Tuning a minibinder against a Gilliamella HTH deoR-type domain-containing protein

Target sequence: MAKVNTSLLKRRLDIAEIVRKQGEVKVDELSELLNVSGVTIRQDLNYLEQQGYLKRSFGGAIYLQPKDNFDKSHLDSNNEANNSYSDISLIMRCLSFINDGDTVCLLNGRITSKLIPYLYNKKNLTLLVNDLSFAMLAKDYIQGEIVLIGGVFNQKYTNFDKKDVQTILTKYELTTVIFEIEAINIDDEIAISNGQLMEGYQLLLNNAHCRIALLPSRIEENDTFGFAPLQQIDVIILSNSTMAEYHQQITNCSFKQSSVNKDSVIYQNSMKN

Starting binder, 71 residues: PTPEEYDEFSKQFFEDVEEFIKELLGGGAEVKVTSFEDIEEAVQRLSADQRYRLYLFMLLMINAWRDLARR

Modelled complex:
């Protein structure tokens, strides 16, 4: 089997980093900095644009700022990129809760699709998704079965109702549900902005062995609807920047910090096994 | 891809990530990576810029392998 060319990837990584730090860069500048031909630089830039890390411009490239953090203009540290990769940290923390042979439901959200590539090494994984784009992405990585929840799709996407979920639950025993929340309200309920999804989410939570809630950094303030008690959740993962807002509330609901790193924190419910 | 091909890539992935982390830490650092849990531990030793580079390197590796596996 052919091996991945890591020297090529390291060069592309260097290019991506230069573009990120400078905001805009020309092919000739990159060619000189890295001592490679302009043809090679253009090929690397085209690849990075295809992957979504930058946008090509006339004779160069412009950094493609992630939409997951609009407060990048508020630099309160020496690292402008902190918020953009904290979401990846939340995703990476999910991997320790997923085992070979699991049946995992991954619900759509702002960041949840980013988990899919990292599932490549989970053997015999059954992945249930509620979004057609997740299913299309997953086919390139997953060793196992990919199942799309729901029946009728349109250009807006991601709706399913409780009948679709009930049908899936007759066929699959759910190990884990991974989903994104937007807030924990004052009544200690987890909350989402799309109320039409609440019944489907409730059914999945009631029937999963493990419930993992992700609370990424906020990029937009939305009205939200509480749909389940926080105490029903097994694992909460959130960014360190979000932790200060919710720490007391989460620990008052019998969760304990099980792991903290520089980007994110895991809370596990001490009243659950 | 076959289960064996996934296993071959997974071995390459963790070996190359280990070497990449050693390079980030200045070489000669004691680092052993055989799992994503090991990567989570190593992240605590990295600066914010180094973590960004690591996360991007990992995704680029997985996607490059996906492209090879399609052929």
């Amino acid at each position: 089997m052919a091996k991945v060319n890591t020297s090529l990837l390291k060069r592309r990584l260097d290019i991506a980093e230069i573009v990120r730090k400078q905001g805009e860069v020309k092919v000739d500048e990159l060619s000189e900095l890295l001592n490679v031909s302009g043809v090679t630089i253009r090929q690397d830039l085209n690849y990075l644009e295809q992957q979504g890390y930058l946008k090509r411009s006339f004779g160069g490239a412009i950094y493609l700022q992630p939409k997951d953090n609009f407060d990048k203009s508020h630099l309160d540290s020496n690292n402008e990129a902190n918020n953009s990769y904290s979401d990846i940290s939340l995703i990476m923390r999910c991997l320790s809760f997923i085992n070979d042979g699991d049946t995992v439901c991954l619900l759509n959200g702002r960041i949840t699709s980013k988990l899919i590539p990292y599932l490549y090494n989970k053997k015999n994984l059954t992945l249930l998704v509620n979004d057609l784009s997740f299913a299309m992405l997953a086919k390139d990585y997953i060793q196992g079965e990919i199942v799309l929840i729901g029946g009728v799709f349109n250009q807006k996407y991601t709706n399913f109702d409780k009948k679709d979920v009930q049908t899936i639950l007759t066929k699959y025993e759910l190990t884990t549900v991974i989903f994104e929340i937007e807030a924990i309200n004052i009544d200690d309920e987890i909350a989402i902005s799309n109320g039409q999804l609440m019944e489907g989410y409730q059914l999945l939570l009631n029937n999963a062995h493990c419930r993992i809630a992700l609370l990424p950094s906020r990029i937009e303030e939305n009205d939200t609807f509480g749909f389940a008690p926080l105490q029903q959740i097994d694992v909460i993962i959130l960014s360190n920047s979000t932790m200060a807002e919710y720490h007391q509330q989460i620990t008052n609901c019998s969760f304990k910090q099980s792991s903290v790193n520089k980007d994110s924190v895991i809370y596990q419910n001490s009243m659950k096994n | 891809p076959t289960p064996e091909e996934y296993d071959e890539f997974s071995k390459q992935f963790f070996e190359d990530v280990e070497e990449f982390i050693k390079e980030l830490l200045g070489g000669g650092a004691e680092v052993k990576v055989t799992s994503f849990e090991d990567i989570e531990e190593a992240v605590q030793r990295l600066s914010a810029d180094q973590r960004y580079r690591l996360y991007l390197f990992m995704l680029l590796m997985i996607n490059a392998w996906r492209d090879l596996a399609r052929r």

The site combines the target's N-terminal region, where nonpolar V4, L9 and L13 lie among charged residues, with surfaces around M92, Y118, Y120, Y141 and the K262 loop. The binder has three helices, and every mutation is made in the binder's best version so far, the baseline. All structures and binding effects here are calculated, and only experiments could confirm them.

1. Q: In helix 3, D49 forms salt bridges with target R20 and K21 but lies near acidic E17. What does D49Q do? A: Predicted affinity is essentially unchanged, and the baseline stays. Glutamine finds no lasting partner, so lost attraction may offset relieved repulsion.

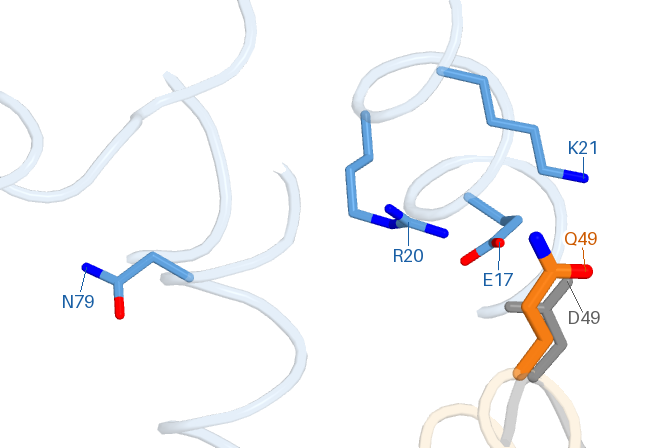
D49Q, with the old side chain gray, the new one orange, and target E17, R20 and K21 blue. Here and below, any dashes link polar atoms that lie close in one sampled model; only those that persist from model to model count as bonds in the text.

2. Q: Q44 in helix 2 binds the target backbone at V260 and K262. In helix 3, Y52 meets target E17, R20 and Y85, and W65 grazes V4. What about Q44E, Y52R and W65F? A: Predicted affinity increases, and all three enter the baseline. E44 holds the target's K262 backbone, R52 pairs with E17, and F65 reaches M1. The new salt bridge may help, but no mutation is isolated.

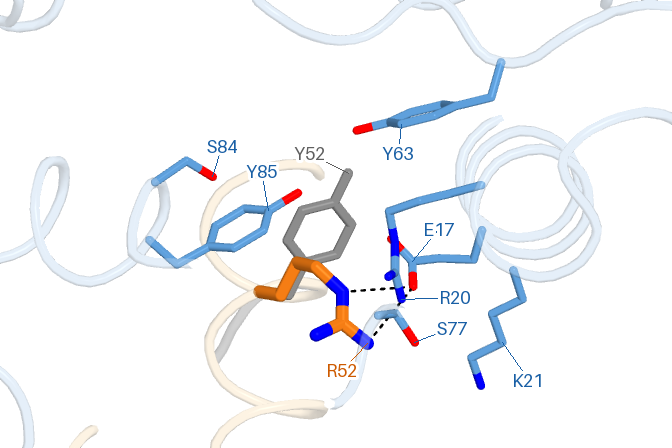
Y52R beside target E17, R20 and Y85.

3. Q: In helix 1, E5 touches target M1 and E23 pairs with K10, while helix 2's F36 nestles among target M92, L95, Y118 and Y120. How do E5Y, E23S and F36D fare? A: The calculation disfavors them. Y5 still meets target M1, S23 loses the salt bridge, and D36 keeps only L95. Putting charge in a hydrophobic patch is one plausible cost.

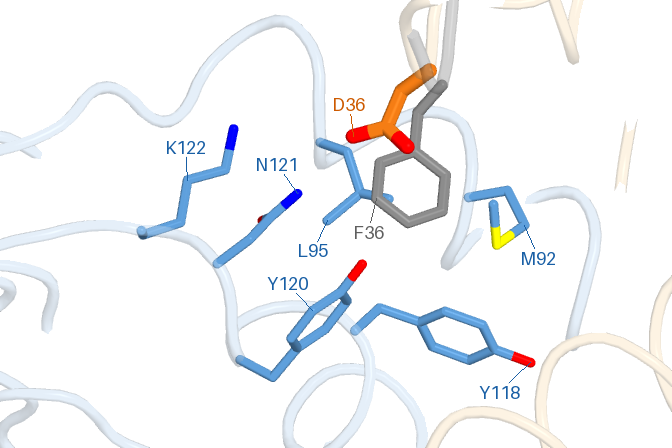
F36D among target M92, L95, Y118 and Y120.

4. Q: F13 in helix 1 brushes target Y120, E40 in helix 2 pairs with R93, and R66 in helix 3 contacts D140 and hydrogen-bonds to Y141. What follows from F13I, E40Q and R66I? A: Predicted affinity decreases sharply. I13 rests against target Y120, Q40 loses the salt bridge, and I66 merely touches Y141. The missing polar interactions may share the blame.

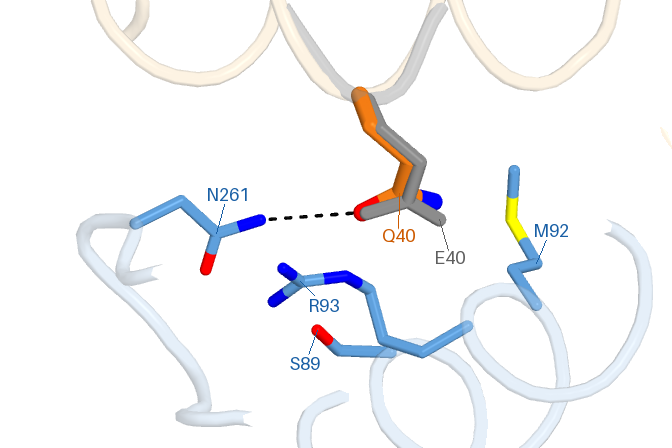
E40Q near target M92, R93 and N261.

5. Q: Helix 3's R53 lies along target L13 and E17 and forms a salt bridge with D14. What does R53F bring? A: It makes a poorer predicted binder. The ring contacts target L13, A16 and E17, while binder Q12 and D16 lose hydrogen bonds. A bulky aromatic group may disturb the fit nearby.

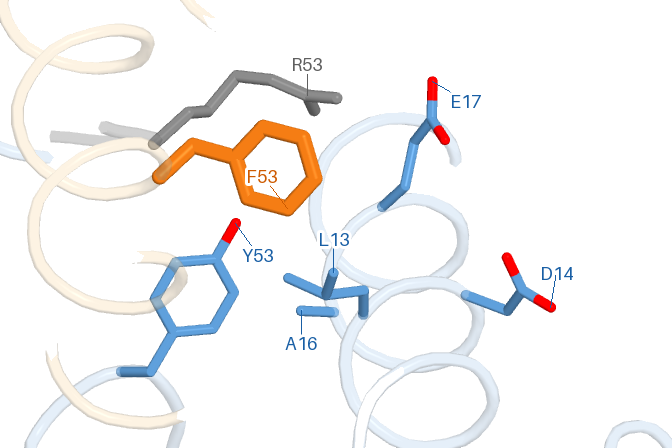
R53F with target L13, D14, A16 and E17.

6. Q: And if that arginine, paired with target D14, reverses its charge through R53E? A: The prediction hardly moves, so arginine stays. E53 keeps target L13 but sits near like-charged E17. The D14 salt bridge therefore seems dispensable, and its loss alone is unlikely to explain trial 5.

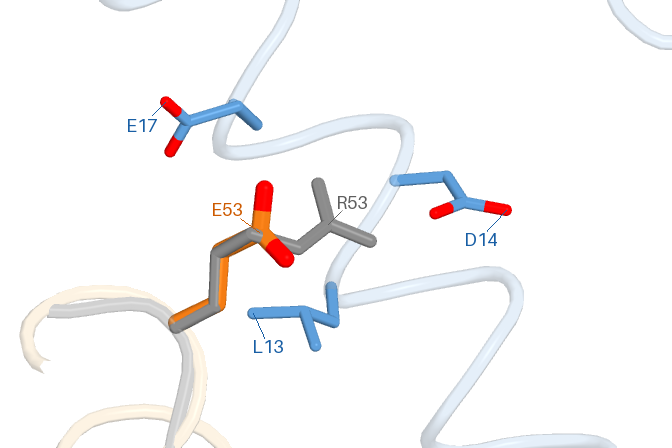
R53E with target L13, D14 and E17.

7. Q: The binder's terminal P1 skims target M1, helix 1's F20 touches L13, and E40 engages M92, R93 and N261. What happens with P1M, F20I and E40W? A: They are expected to reduce affinity. The methionine remains peripheral, I20 meets target K10, and W40 has no stable partner. Losing the glutamate's interactions may contribute.

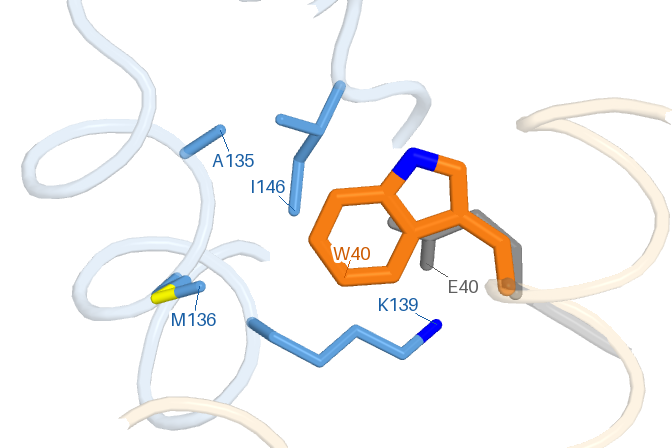
E40W, with the old binder overlaid on the new pose, and target A135, M136, K139 and I146.

8. Q: Along helix 3, L59 touches target P117, L60 meets L9, L13 and Y53, and R66 engages D140 and Y141. What of L59F, L60E and R66H? A: The calculation strongly disfavors the set. F59 makes scant contact, E60 hydrogen-bonds to target Y53 but leaves L13, and H66 lacks the bond to Y141. Charge beside the target's leucines is a likely penalty, though untested alone.

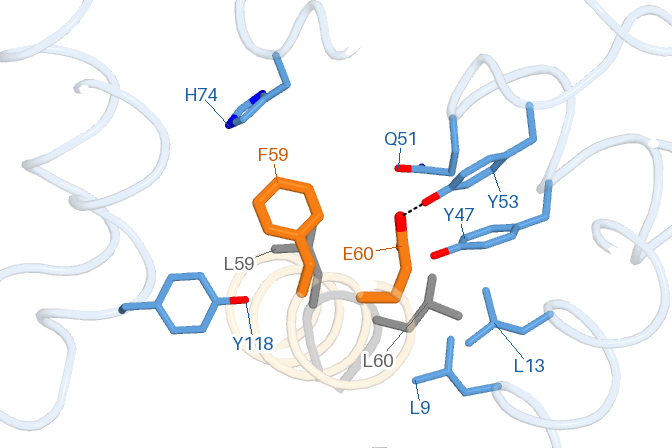
L60E and L59F with target L9, L13, Y53 and Y118.

9. Q: S10 in helix 1 only just reaches target Y120 and N121. How does S10D compare? A: It is expected to enhance affinity and joins the baseline. Aspartate hydrogen-bonds to both residues and leans on the tyrosine, probably because its carboxylate extends farther than serine's hydroxyl.

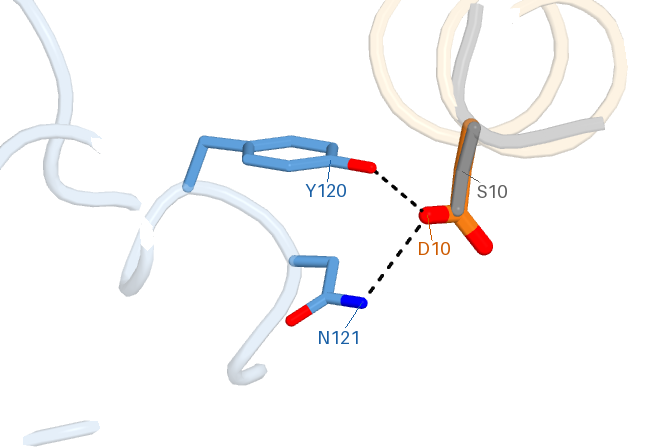
S10D beside target Y120 and N121.

10. Q: Helix 1's Y6 hydrogen-bonds to the target's Y141 backbone. In helix 3, L59 touches target P117 and N63 bonds to Q51 and Y141. What do Y6F, L59E and N63Q do? A: Predicted affinity holds level, and none is kept. F6 and Q63 retain contact without those hydrogen bonds, and E59 moves to target I88. New contacts elsewhere may compensate.

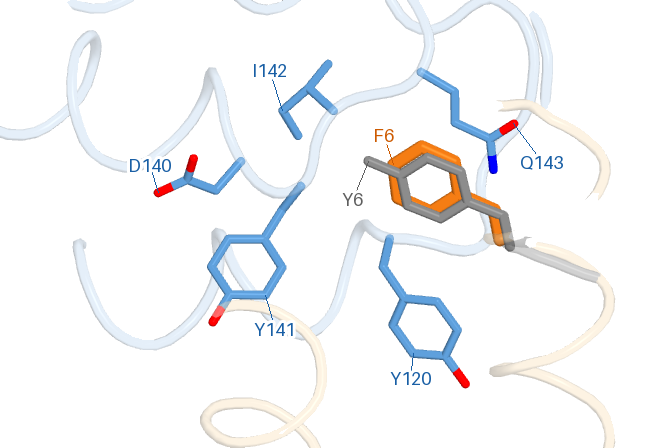
Y6F with target Y120, Y141 and Q143.

11. Q: F20 touches target L13, L59 touches P117, and helix 3's I62 sits among P117, Y118, Y120 and Y141. How about F20L, L59E and I62L? A: This is a better predicted binder and becomes the baseline. L20 disengages, E59 meets target I88 and hydrogen-bonds to Y118, and L62's backbone bonds to Y141. The fit against these tyrosines may improve, but L59E also appears in neutral trial 10, so credit belongs to the combination.

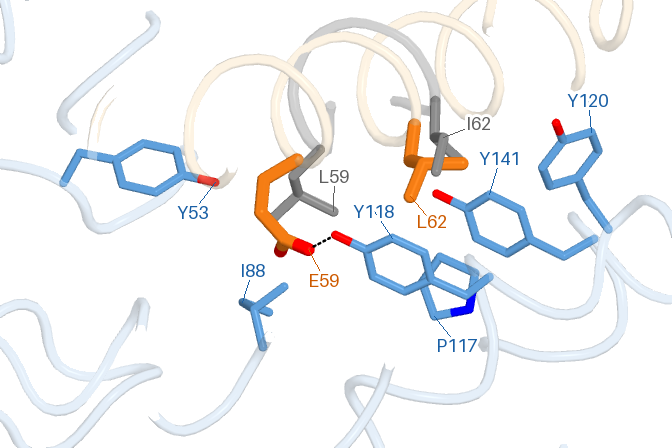
I62L and L59E with target I88, P117, Y118 and Y141.

12. Q: P3, early in helix 1, grazes target Q143. Does P3D matter? A: The calculation shows no real preference, so proline remains. Aspartate is just as marginal, suggesting this position contributes little.

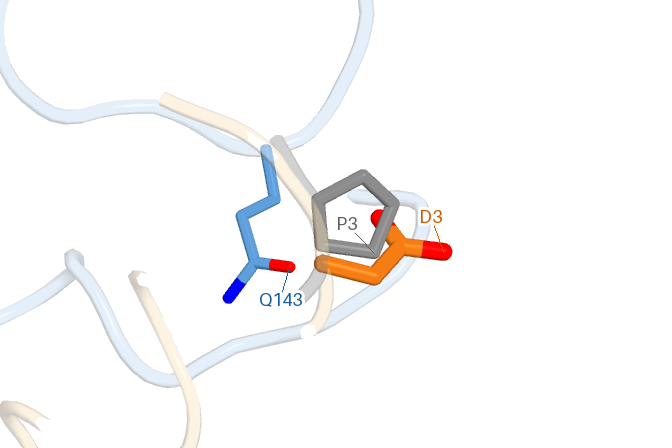
P3D near target Q143.

13. Q: E44 holds the target's K262 backbone, R52 meets R20 and Y85, and F65 touches M1 and Y141. What if E44Q, R52Y and F65W undo trial 2? A: Predicted affinity is similar, and the baseline stands. The restored residues keep those partners. Binder R52 has already lost its bridge to target E17 in trial 11, perhaps making reversal cheap.

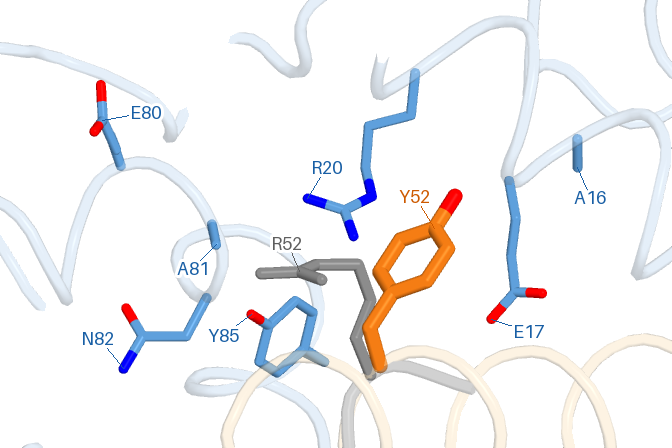
R52Y beside target E17, R20 and Y85.

14. Q: E44 and R52 sit as before, and helix 3's R70 pairs with target D140 near K139. What comes of E44D, R52H and R70N? A: The result is a comparable predicted binder and is not adopted. D44 keeps the backbone bonds, H52 hydrogen-bonds to target R20, and N70 to D140. Less repulsion may balance the lost salt bridge.

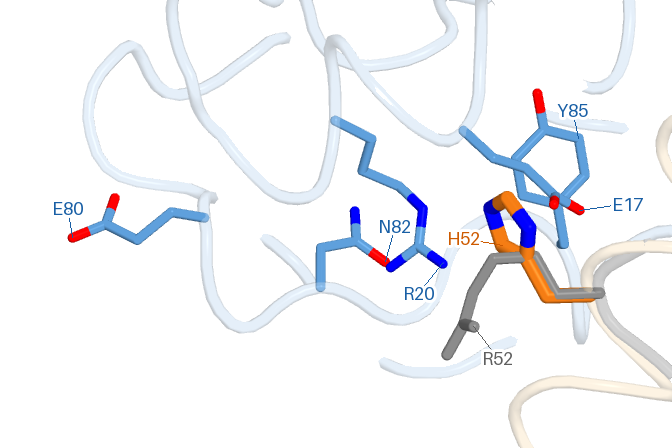
R52H with target E17, R20 and Y85.

15. Q: Y6 bonds to the target's Y141 backbone, helix 1's E19 pairs with K10, and E40 with R93. Where do Y6F, E19K and E40N lead? A: Predicted affinity stays about the same, as does the choice of baseline. All three polar links vanish, though F6 keeps its ring contacts and N40 touches target M92. The contacts do not readily explain this tolerance.

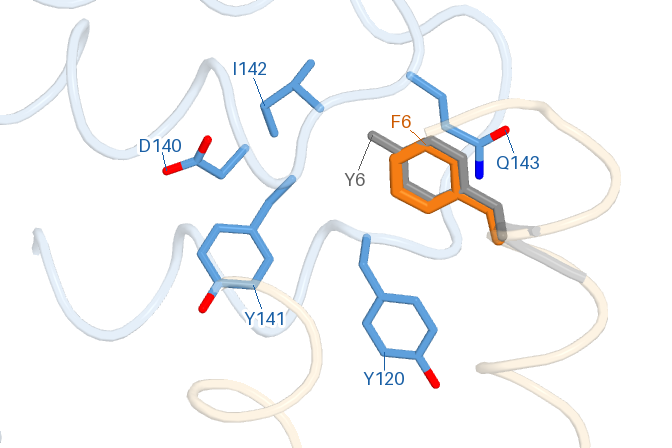
Y6F among target Y120, Y141 and Q143.

16. Q: Helix 3's A64 rests against target V4 and L9. What does A64G change? A: Little in predicted affinity, and alanine is retained. Glycine only brushes target V4 and Y47, so the methyl group appears to add little.

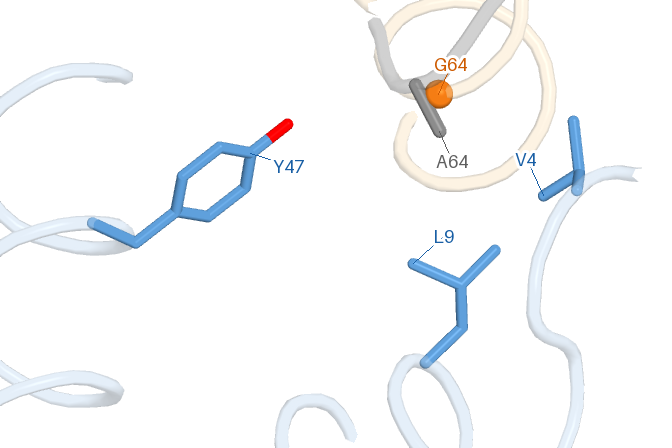
A64G near target V4, L9 and Y47.

17. Q: In helix 3, R52 meets target R20 and Y85, L62 lies against P117, Y118 and Y120, and L68 covers M1, A2 and V4. What about R52Y, L62P and L68A? A: Predicted affinity decreases. Y52 adds target E17, P62 loses Y120, and A68 keeps only A2. Since R52Y is tolerated in trial 13, helix strain from proline and reduced nonpolar contact are likelier causes.

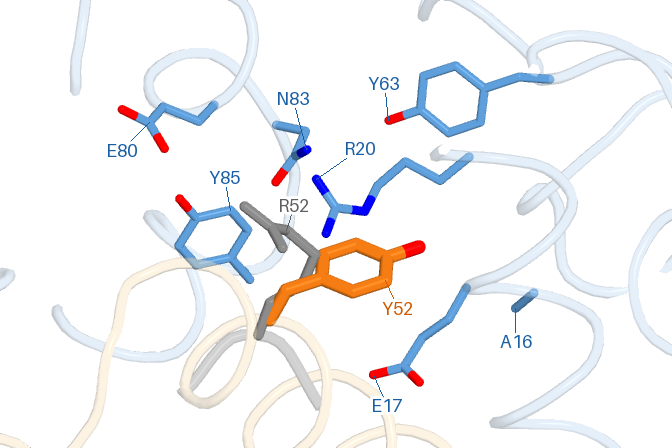
R52Y with target A16, E17, R20 and Y85.

The best design is the baseline from trial 11, a far better predicted binder than the start. It carries S10D, F20L, Q44E, Y52R, L59E, I62L and W65F.

Final sequence: PTPEEYDEFDKQFFEDVEELIKELLGGGAEVKVTSFEDIEEAVERLSADQRRRLYLFMELMLNAFRDLARR

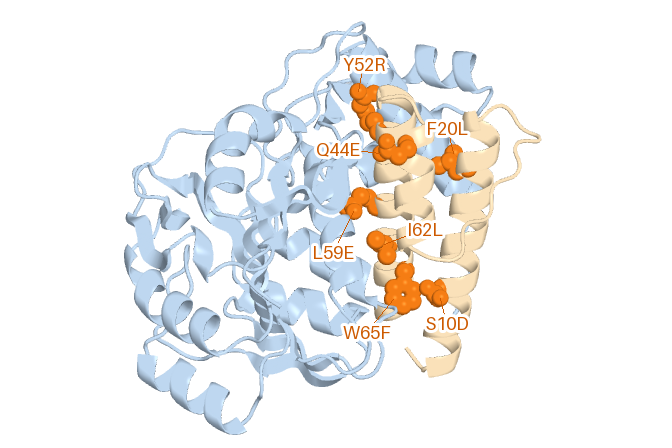
The final complex, with the target pale blue, the binder pale orange, and side chains that differ from the start as orange spheres.

What does this target want? The predictions favor a largely nonpolar helix 3 face, with binder L56, F57, L60 and M61 against the target's V4, L9 and L13 patch, and L68 at its N-terminus. They also favor hydrophobic side chains at binder 36 and 62 against target Y118 and Y120.

Around this core, the predictions favor well-placed hydrogen-bond acceptors. Binder D10, reaching target Y120 and N121, is the only gain traced to a single mutation, while E59 is favored in combination. Binder R66 beside target D140 and Y141 seems worth keeping, since both sets that replace it sharply reduce predicted affinity. Binder positions 3, 44, 49, 52, 64 and 70 tolerate the alternatives tried, and several salt bridges appear optional.

The calculation disfavors phenylalanine at binder 53. On the less certain evidence of grouped mutations, it also argues against acids at 36 or 60, tryptophan at 40, and proline at 62.